# Shaping an antibody interface against Pcc1

How do you grip a surface where acidic side chains sit beside small greasy ones? A binder must cover the nonpolar patches without stranding the charges away from water. That is the problem posed by this site on the transcription factor Pcc1 from Stramenopiles, which spans strands, loops and a helix.

Target sequence: MSATHPYECDISLAFPEAVDAAYALETLRVDAELQPDKITRTLAVEGTNLVVHFEATEIRLLRAAVSSFYDMGLLVARTLLEFKE

Starting antibody Fv: VH: DVQLQESGPSLVKPSQTLSLTCSVTGDSVANNLWSWIRKFPGNRLEYMGYVFSRTLRKYNPSLKSRISITRDTSKNQYYLDLNSVTTEDTATYYCANEYFDYWGQGTLVTVSA VL: DIVLTQSPATLSVTPGNSVSLSCRASQSIKSNLHWYQQKSHESPRLLIKAASESVSGIPSRFSGSGSGTDFTLSINSVETEDFGMYFCQQVKNFPSTFGGGTKLEIK

Predicted structure:
Amino acid sequence: MSATHPYECDISLAFPEAVDAAYALETLRVDAELQPDKITRTLAVEGTNLVVHFEATEIRLLRAAVSSFYDMGLLVARTLLEFKE
Amino acid sequence: DVQLQESGPSLVKPSQTLSLTCSVTGDSVANNLWSWIRKFPGNRLEYMGYVFSRTLRKYNPSLKSRISITRDTSKNQYYLDLNSVTTEDTATYYCANEYFDYWGQGTLVTVSA
Amino acid sequence: DIVLTQSPATLSVTPGNSVSLSCRASQSIKSNLHWYQQKSHESPRLLIKAASESVSGIPSRFSGSGSGTDFTLSINSVETEDFGMYFCQQVKNFPSTFGGGTKLEIK
Repeated sequence: MSATHPYECDISLAFPEAVDAAYALETLRVDAELQPDKITRTLAVEGTNLVVHFEATEIRLLRAAVSSFYDMGLLVARTLLEFKE
Repeated sequence: DVQLQESGPSLVKPSQTLSLTCSVTGDSVANNLWSWIRKFPGNRLEYMGYVFSRTLRKYNPSLKSRISITRDTSKNQYYLDLNSVTTEDTATYYCANEYFDYWGQGTLVTVSA
Repeated sequence: DIVLTQSPATLSVTPGNSVSLSCRASQSIKSNLHWYQQKSHESPRLLIKAASESVSGIPSRFSGSGSGTDFTLSINSVETEDFGMYFCQQVKNFPSTFGGGTKLEIK
């Protein structure tokens, strides 16, 4: 455990197919965290899911990062659905 | 360019713990999801599980509580521990990345008295 | 677990001919299926991802088709280097599972 980032959580976003999760990973990975010394974000594909791990120095930063990530993930999911249909 | 390489003993006695290391170069163990897969005699492949973070790991229920997958980000390695092995655990063990497009060369582990 | 059934178990072919390998899933996995080649004493090599998507560095004679429960790997004009084992893998549900394989051998 990092003594400097005691707050952490894991998030999973489900996609219809593994390639959708991989596209979402690449799209979201280009975003930079504004406070990299206080919060880190790691992304990977697990089956058809995009999995995310957050570590933060403060709980309010973790909450804000998680909330922002869900908003961006929804936008990416809508974009994927528009291109498929 | 990502490379993975398995290392560990080739012979393990029944009831002991099988311990393997996967060394990763060209990518960071901290930033990705890493898997173990094994291939039994007779060409049957089994997905064993993965490690992603300190709090997110998943294991094939077929292995129950015998399996542990851990990592050491400072060494850029991840590990397989399989407890209480029997001869039925004799297999070639592979490490692989999240997209399964990079695999180690495989290491044969024989469980025998 | 999702069961993948590959057929035939063994396929004998003369180089230059084309073949099709079957993989059937016990329930719908949409397009969440990968195909691998594994030669003796080598690790699996990813050939096709997501049922039909090409993989960089794989010869164009390899192609995949299907969705749902019925999937096919096609090899046009088989070459001597193509002989070996072929596996399908579903990545829809954890744990991921593999088919039993098809051995492609020279006739």

HC and LC mark the binder's heavy and light chains, each numbered sequentially, and residues without a prefix belong to the target. All structures and outcomes here are computed predictions, and real binding may differ. Each step is compared with the working design, the best one so far.

1. The edits are HC Asn31 to Asp and HC Glu98 to Ser. The asparagine grazes Thr42 and Leu43, while the glutamate rests on Ala44 and hydrogen-bonds to the Val45 backbone. Is the pair a help, a hindrance or neither? A predicted help, and both edits enter the working design. The aspartate keeps the same light contacts, and the serine merely brushes Val45. Withdrawing a charge from this nonpolar strand surface may outweigh the lost bond, but neither edit can be credited alone.

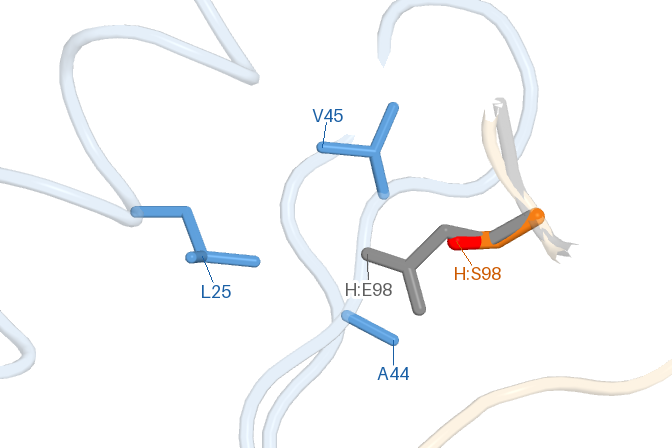
HC Glu98 to Ser near Leu25, Ala44 and Val45, with the old side chain gray, the new one orange and the target's residues blue. The close-ups each come from a single predicted structure, whose polar contacts are dashed; the text goes by what most predictions agree on, which may be fewer bonds.

2. HC Tyr99 to Met comes with LC Ala50 to Leu. The tyrosine lies against Ala22 and Val45, and the alanine skims Val19. Is this variant a tighter or a looser binder? Looser, by prediction. The methionine keeps only Val45, while the leucine presses on Ala18 and Val19. The added bulk may crowd the helix, though either edit could be responsible.

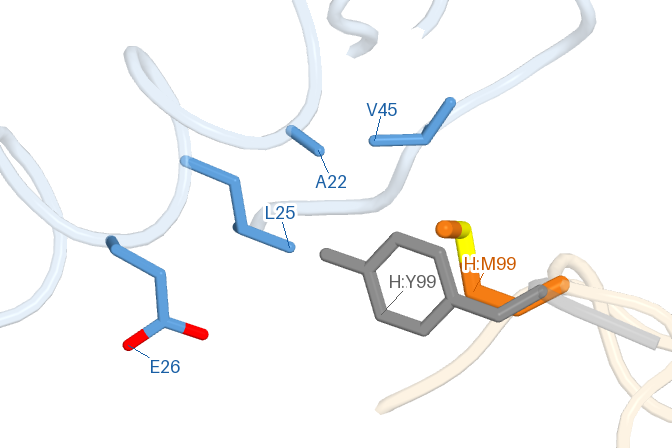
HC Tyr99 to Met, with Ala22, Leu25, Glu26 and Val45.

3. Take HC Ala30 to Gly and HC Arg54 to Phe. The alanine just reaches Thr42, and the arginine lies against Ser2 and hydrogen-bonds to it. Does stronger binding result? No, predicted binding weakens. The glycine still grazes Thr42, but the phenylalanine finds no lasting partner. A greasy ring probably suits this polar edge poorly, and glycine may also loosen its loop.

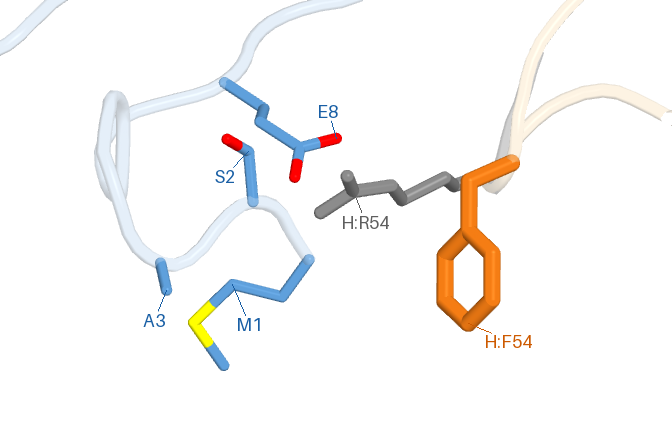
HC Arg54 to Phe, with Met1, Ser2, Ala3 and Glu8.

4. The edit is LC Asn32 to Asp. The asparagine sits against Glu17 and hydrogen-bonds to the Ala18 backbone. Should you expect a boost? Yes, a boost is predicted, and the edit is carried forward. The aspartate keeps both contacts despite sharing Glu17's charge, and LC Lys92 gains a hydrogen bond to the Pro16 backbone. Ala18 begins a helix, where exposed backbone NH groups often welcome a carboxylate, which may offset the repulsion.

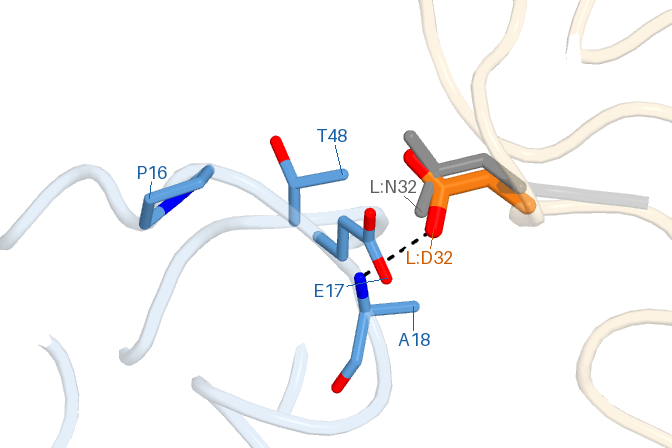
LC Asn32 to Asp, with Pro16, Glu17, Ala18 and Thr48.

5. LC Ser31 to Gly edits a residue that hydrogen-bonds to Glu17. True or false: this variant outperforms the working design? False, the two roughly tie in the prediction, so the serine stays. Glycine makes only glancing contact with Glu17. The bond seems to be worth little, perhaps because water can replace it.

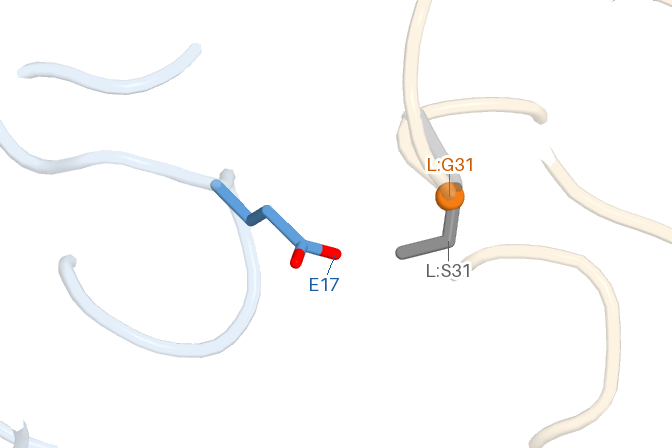
LC Ser31 to Gly beside Glu17.

6. HC Tyr50 to Ser replaces a ring that leans on Glu46. Is binding tightened or loosened? Loosened, according to the model. The serine has no steady contact, although HC Lys58 now meets Glu46 in a salt bridge. That pairing apparently cannot make up for the cover the ring provides.

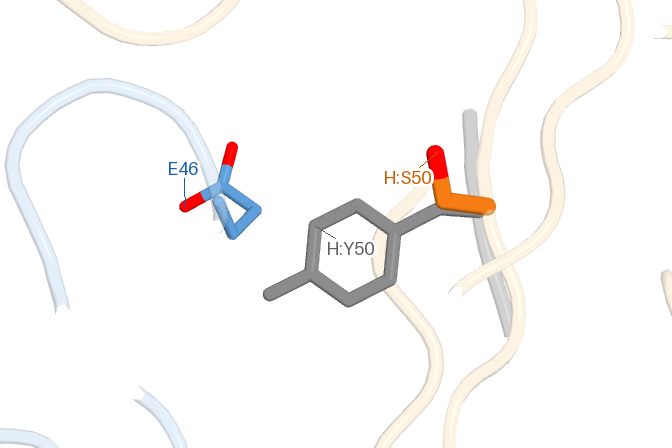
HC Tyr50 to Ser beside Glu46.

7. Consider LC Ser31 to Asp with LC Val91 to Thr. The serine hydrogen-bonds to Glu17, and the valine lightly touches Ala18, Gly47 and Thr48. What is the verdict: help, hindrance or neither? A large predicted hindrance. The model cannot place the binder reliably, so there are no new contacts to read. Another acid near Glu17 is a plausible cause, but the more polar threonine may contribute.

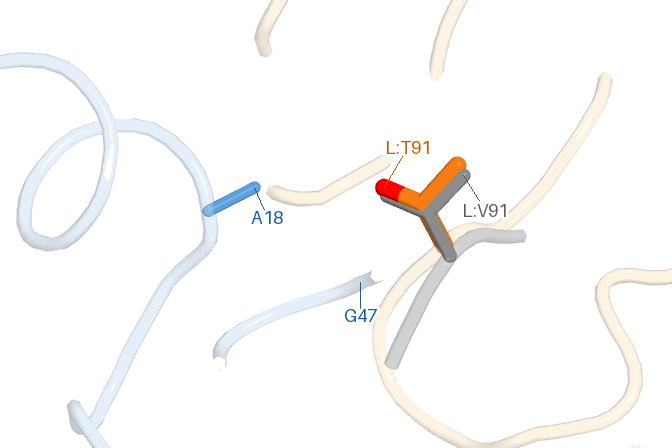
LC Val91 to Thr, with Ala18 and Gly47.

8. HC Asn32 to Tyr enlarges a residue that skims Thr42 and Ala44. Does that give a tighter or a looser binder? The computed answer is looser. The tyrosine only brushes Arg29 and Thr42, and these faint contacts do not explain the decline.

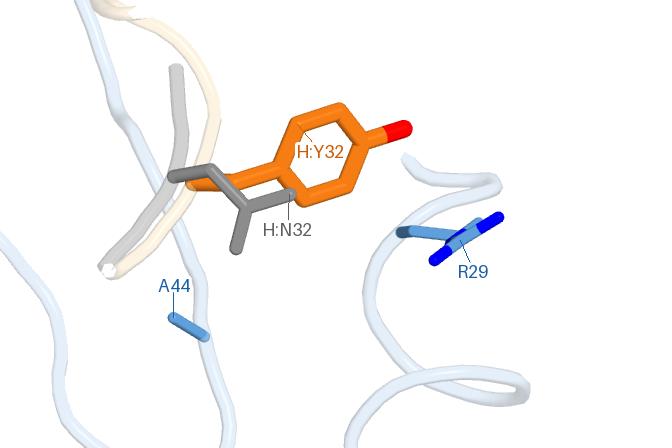
HC Asn32 to Tyr, with Arg29 and Ala44.

9. HC Leu56 to Asn is paired with LC Glu53 to Gln. The leucine rests on Asp10 and Val51, and the glutamate grazes Val19. Does this bring stronger binding? Yes, stronger binding is predicted, and both edits are kept. The asparagine touches the same residues more lightly, and the glutamine still grazes Val19. A polar neighbour may suit Asp10 better, or shedding a negative charge may help against this acidic site. The pairing leaves that open.

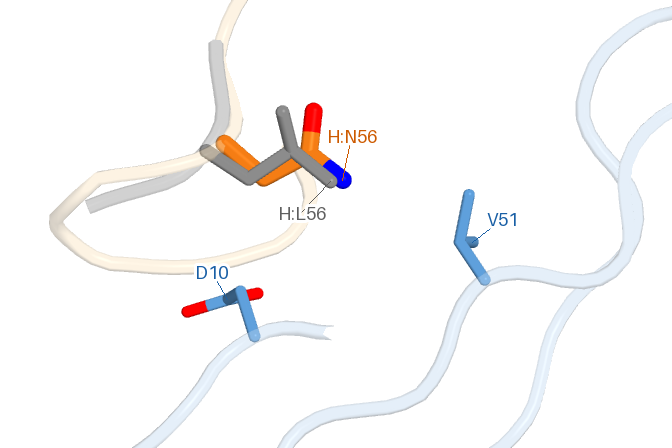
HC Leu56 to Asn, with Asp10 and Val51.

10. HC Phe52 to Leu edits a ring that spreads across Thr42, Leu43, Ala44, Val51, Val52 and His53. Should you expect a boost? No, expect a steep decline in modelled binding. Leucine retains only Val51 and His53. HC Asn56 settles against Asp10, but LC Ser31 loses its bond to Glu17. The broad ring likely seats the binder across neighbouring strands in a way that leucine cannot.

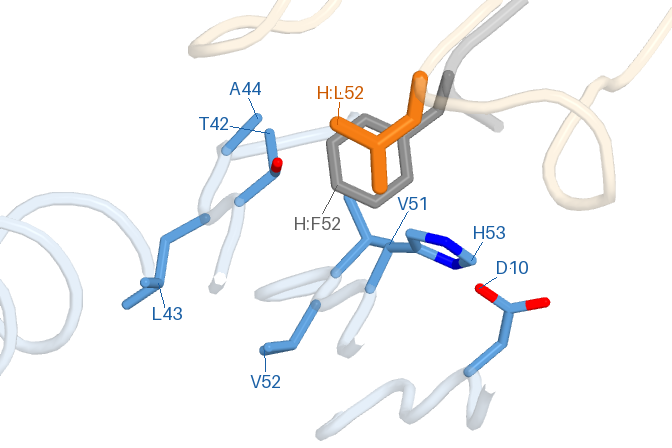
HC Phe52 to Leu, with Asp10, Thr42, Leu43, Ala44, Val51, Val52 and His53.

11. The edits are HC Arg54 to Leu and HC Tyr99 to Gly. In the working design, the arginine forms a salt bridge with Glu8 and the tyrosine contacts Leu25 and Val45. True or false: the variant does better? False, it is predicted to do worse. The leucine scarcely reaches Glu8, and the glycine holds no steady contact. As in step 3, losing the arginine is a suspect, but so is the flexibility that glycine adds.

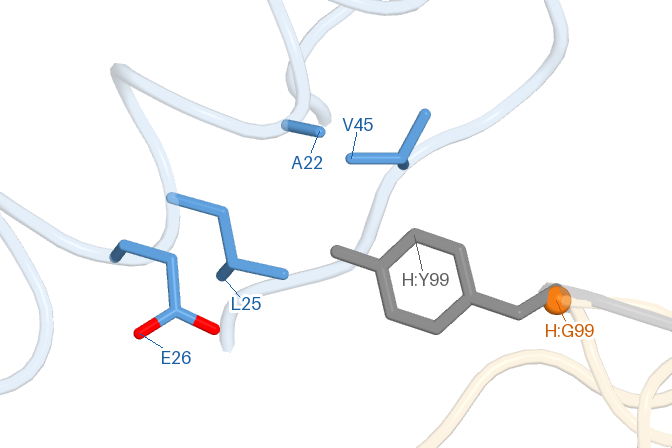
HC Tyr99 to Gly, with Ala22, Leu25, Glu26 and Val45.

12. HC Ser53 to Glu comes with LC Asp32 to Ala. The serine hydrogen-bonds to Asp10 and sits against His53, while the aspartate lies by Glu17 and bonds to the Ala18 backbone. Is binding tightened or loosened? Greatly loosened, by the look of the prediction, and no dependable arrangement emerges. Glutamate would bring a like charge to Asp10, and alanine's side chain cannot accept the backbone bond. Either could be damaging.

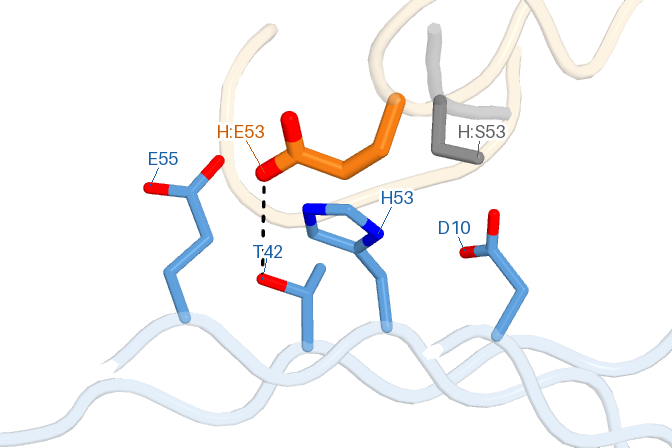
HC Ser53 to Glu, with Asp10, Thr42, His53 and Glu55.

13. HC Leu33 to Tyr changes a side chain nestled against Glu46. Is it a help, a hindrance or neither? A severe hindrance in the model, which leaves the binder's position uncertain. The larger ring may not fit, though no contacts are available to confirm that.

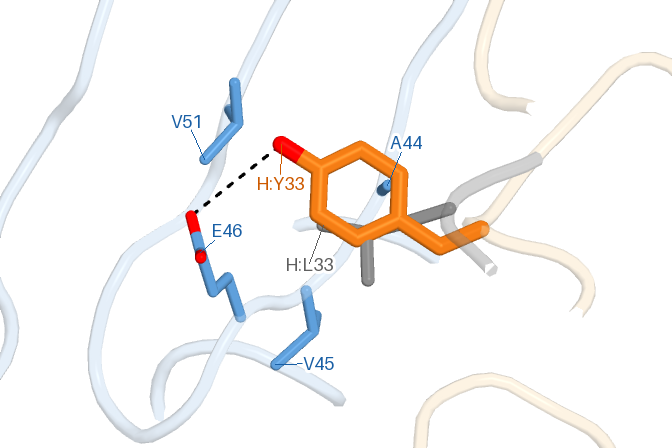
HC Leu33 to Tyr, with Ala44, Val45, Glu46 and Val51.

14. Now take HC Ser53 to Val and LC Asp32 to Glu. The serine meets Asp10 and His53, and the aspartate meets Glu17 and the Ala18 backbone. Tighter or looser? Far looser, by prediction. The glutamate stays near Glu17, keeps the backbone bond and adds packing on Ala18 and Thr48. The valine rests on Thr42 and His53 without bonding to Asp10. HC Thr55 also loses its Asp10 bond, HC Phe52 leaves His53, and HC Tyr99 leaves Leu25. HC Arg54 gains packing on Glu8 and His53 and a salt bridge with Glu55. Disrupted bonding around Asp10 is a likely cost, but the longer acid may also shift the fit.

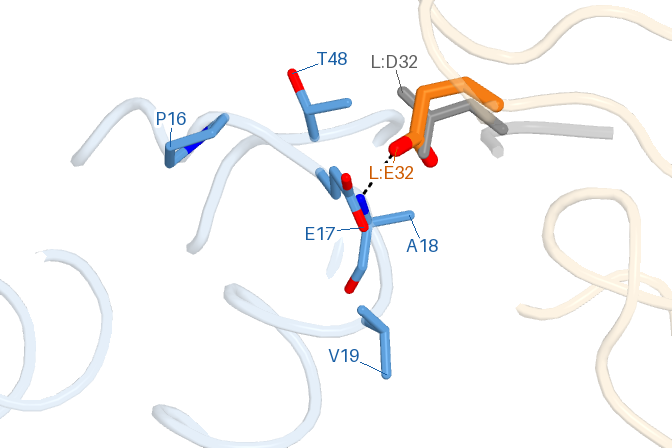
LC Asp32 to Glu, with Pro16, Glu17, Ala18, Val19 and Thr48.

15. HC Tyr99 to Ser replaces the ring lying on Leu25 and Val45. Does binding grow stronger? No, predicted binding about matches the working design, which keeps its tyrosine. The serine makes no lasting contact, so the ring's packing seems dispensable. The declines in steps 2 and 11 may therefore stem from the companion edits, or from methionine and glycine themselves.

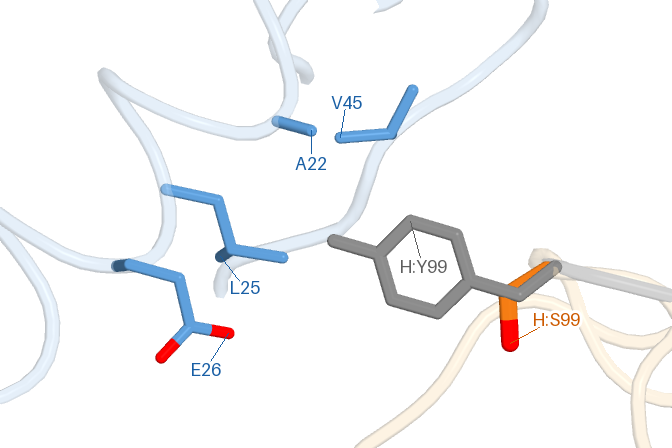
HC Tyr99 to Ser, with Ala22, Leu25, Glu26 and Val45.

The best design overall is the one from step 9. It carries HC Asn31 to Asp, HC Leu56 to Asn, HC Glu98 to Ser, LC Asn32 to Asp and LC Glu53 to Gln. It is predicted to bind far better than the start, with a confidently modelled interface.

Final design: VH: DVQLQESGPSLVKPSQTLSLTCSVTGDSVADNLWSWIRKFPGNRLEYMGYVFSRTNRKYNPSLKSRISITRDTSKNQYYLDLNSVTTEDTATYYCANSYFDYWGQGTLVTVSA VL: DIVLTQSPATLSVTPGNSVSLSCRASQSIKSDLHWYQQKSHESPRLLIKAASQSVSGIPSRFSGSGSGTDFTLSINSVETEDFGMYFCQQVKNFPSTFGGGTKLEIK

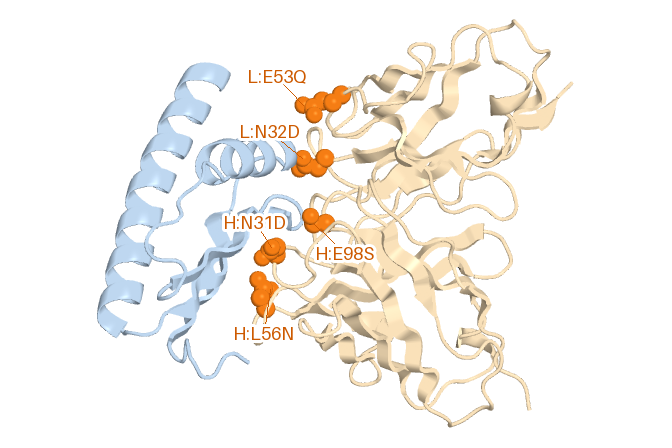
The final complex, with the target pale blue, the binder pale orange and the side chains that differ from the start as orange spheres.

What does this target want from a binder? On the strands, the predictions favor a broad aromatic ring at HC 52, with leucine at HC 33 and tyrosine at HC 50 against Glu46. At the helix start, they favor aspartate at LC 32, bonding to the Ala18 backbone. Evidence from paired edits also supports a small hydroxyl at HC 53 for Asp10, arginine at HC 54 for Glu8, serine at HC 98 and neutral amides at HC 56 and LC 53. There is more freedom at LC 31, which tolerates glycine, and at HC 99, which tolerates serine.

The predictions argue against shrinking the rings at HC 50 and HC 52, or putting tyrosine at HC 32 or HC 33. More tentatively, they discourage greasy replacements at HC 53 and HC 54, and new acids facing Asp10 or Glu17 without a backbone partner to satisfy them.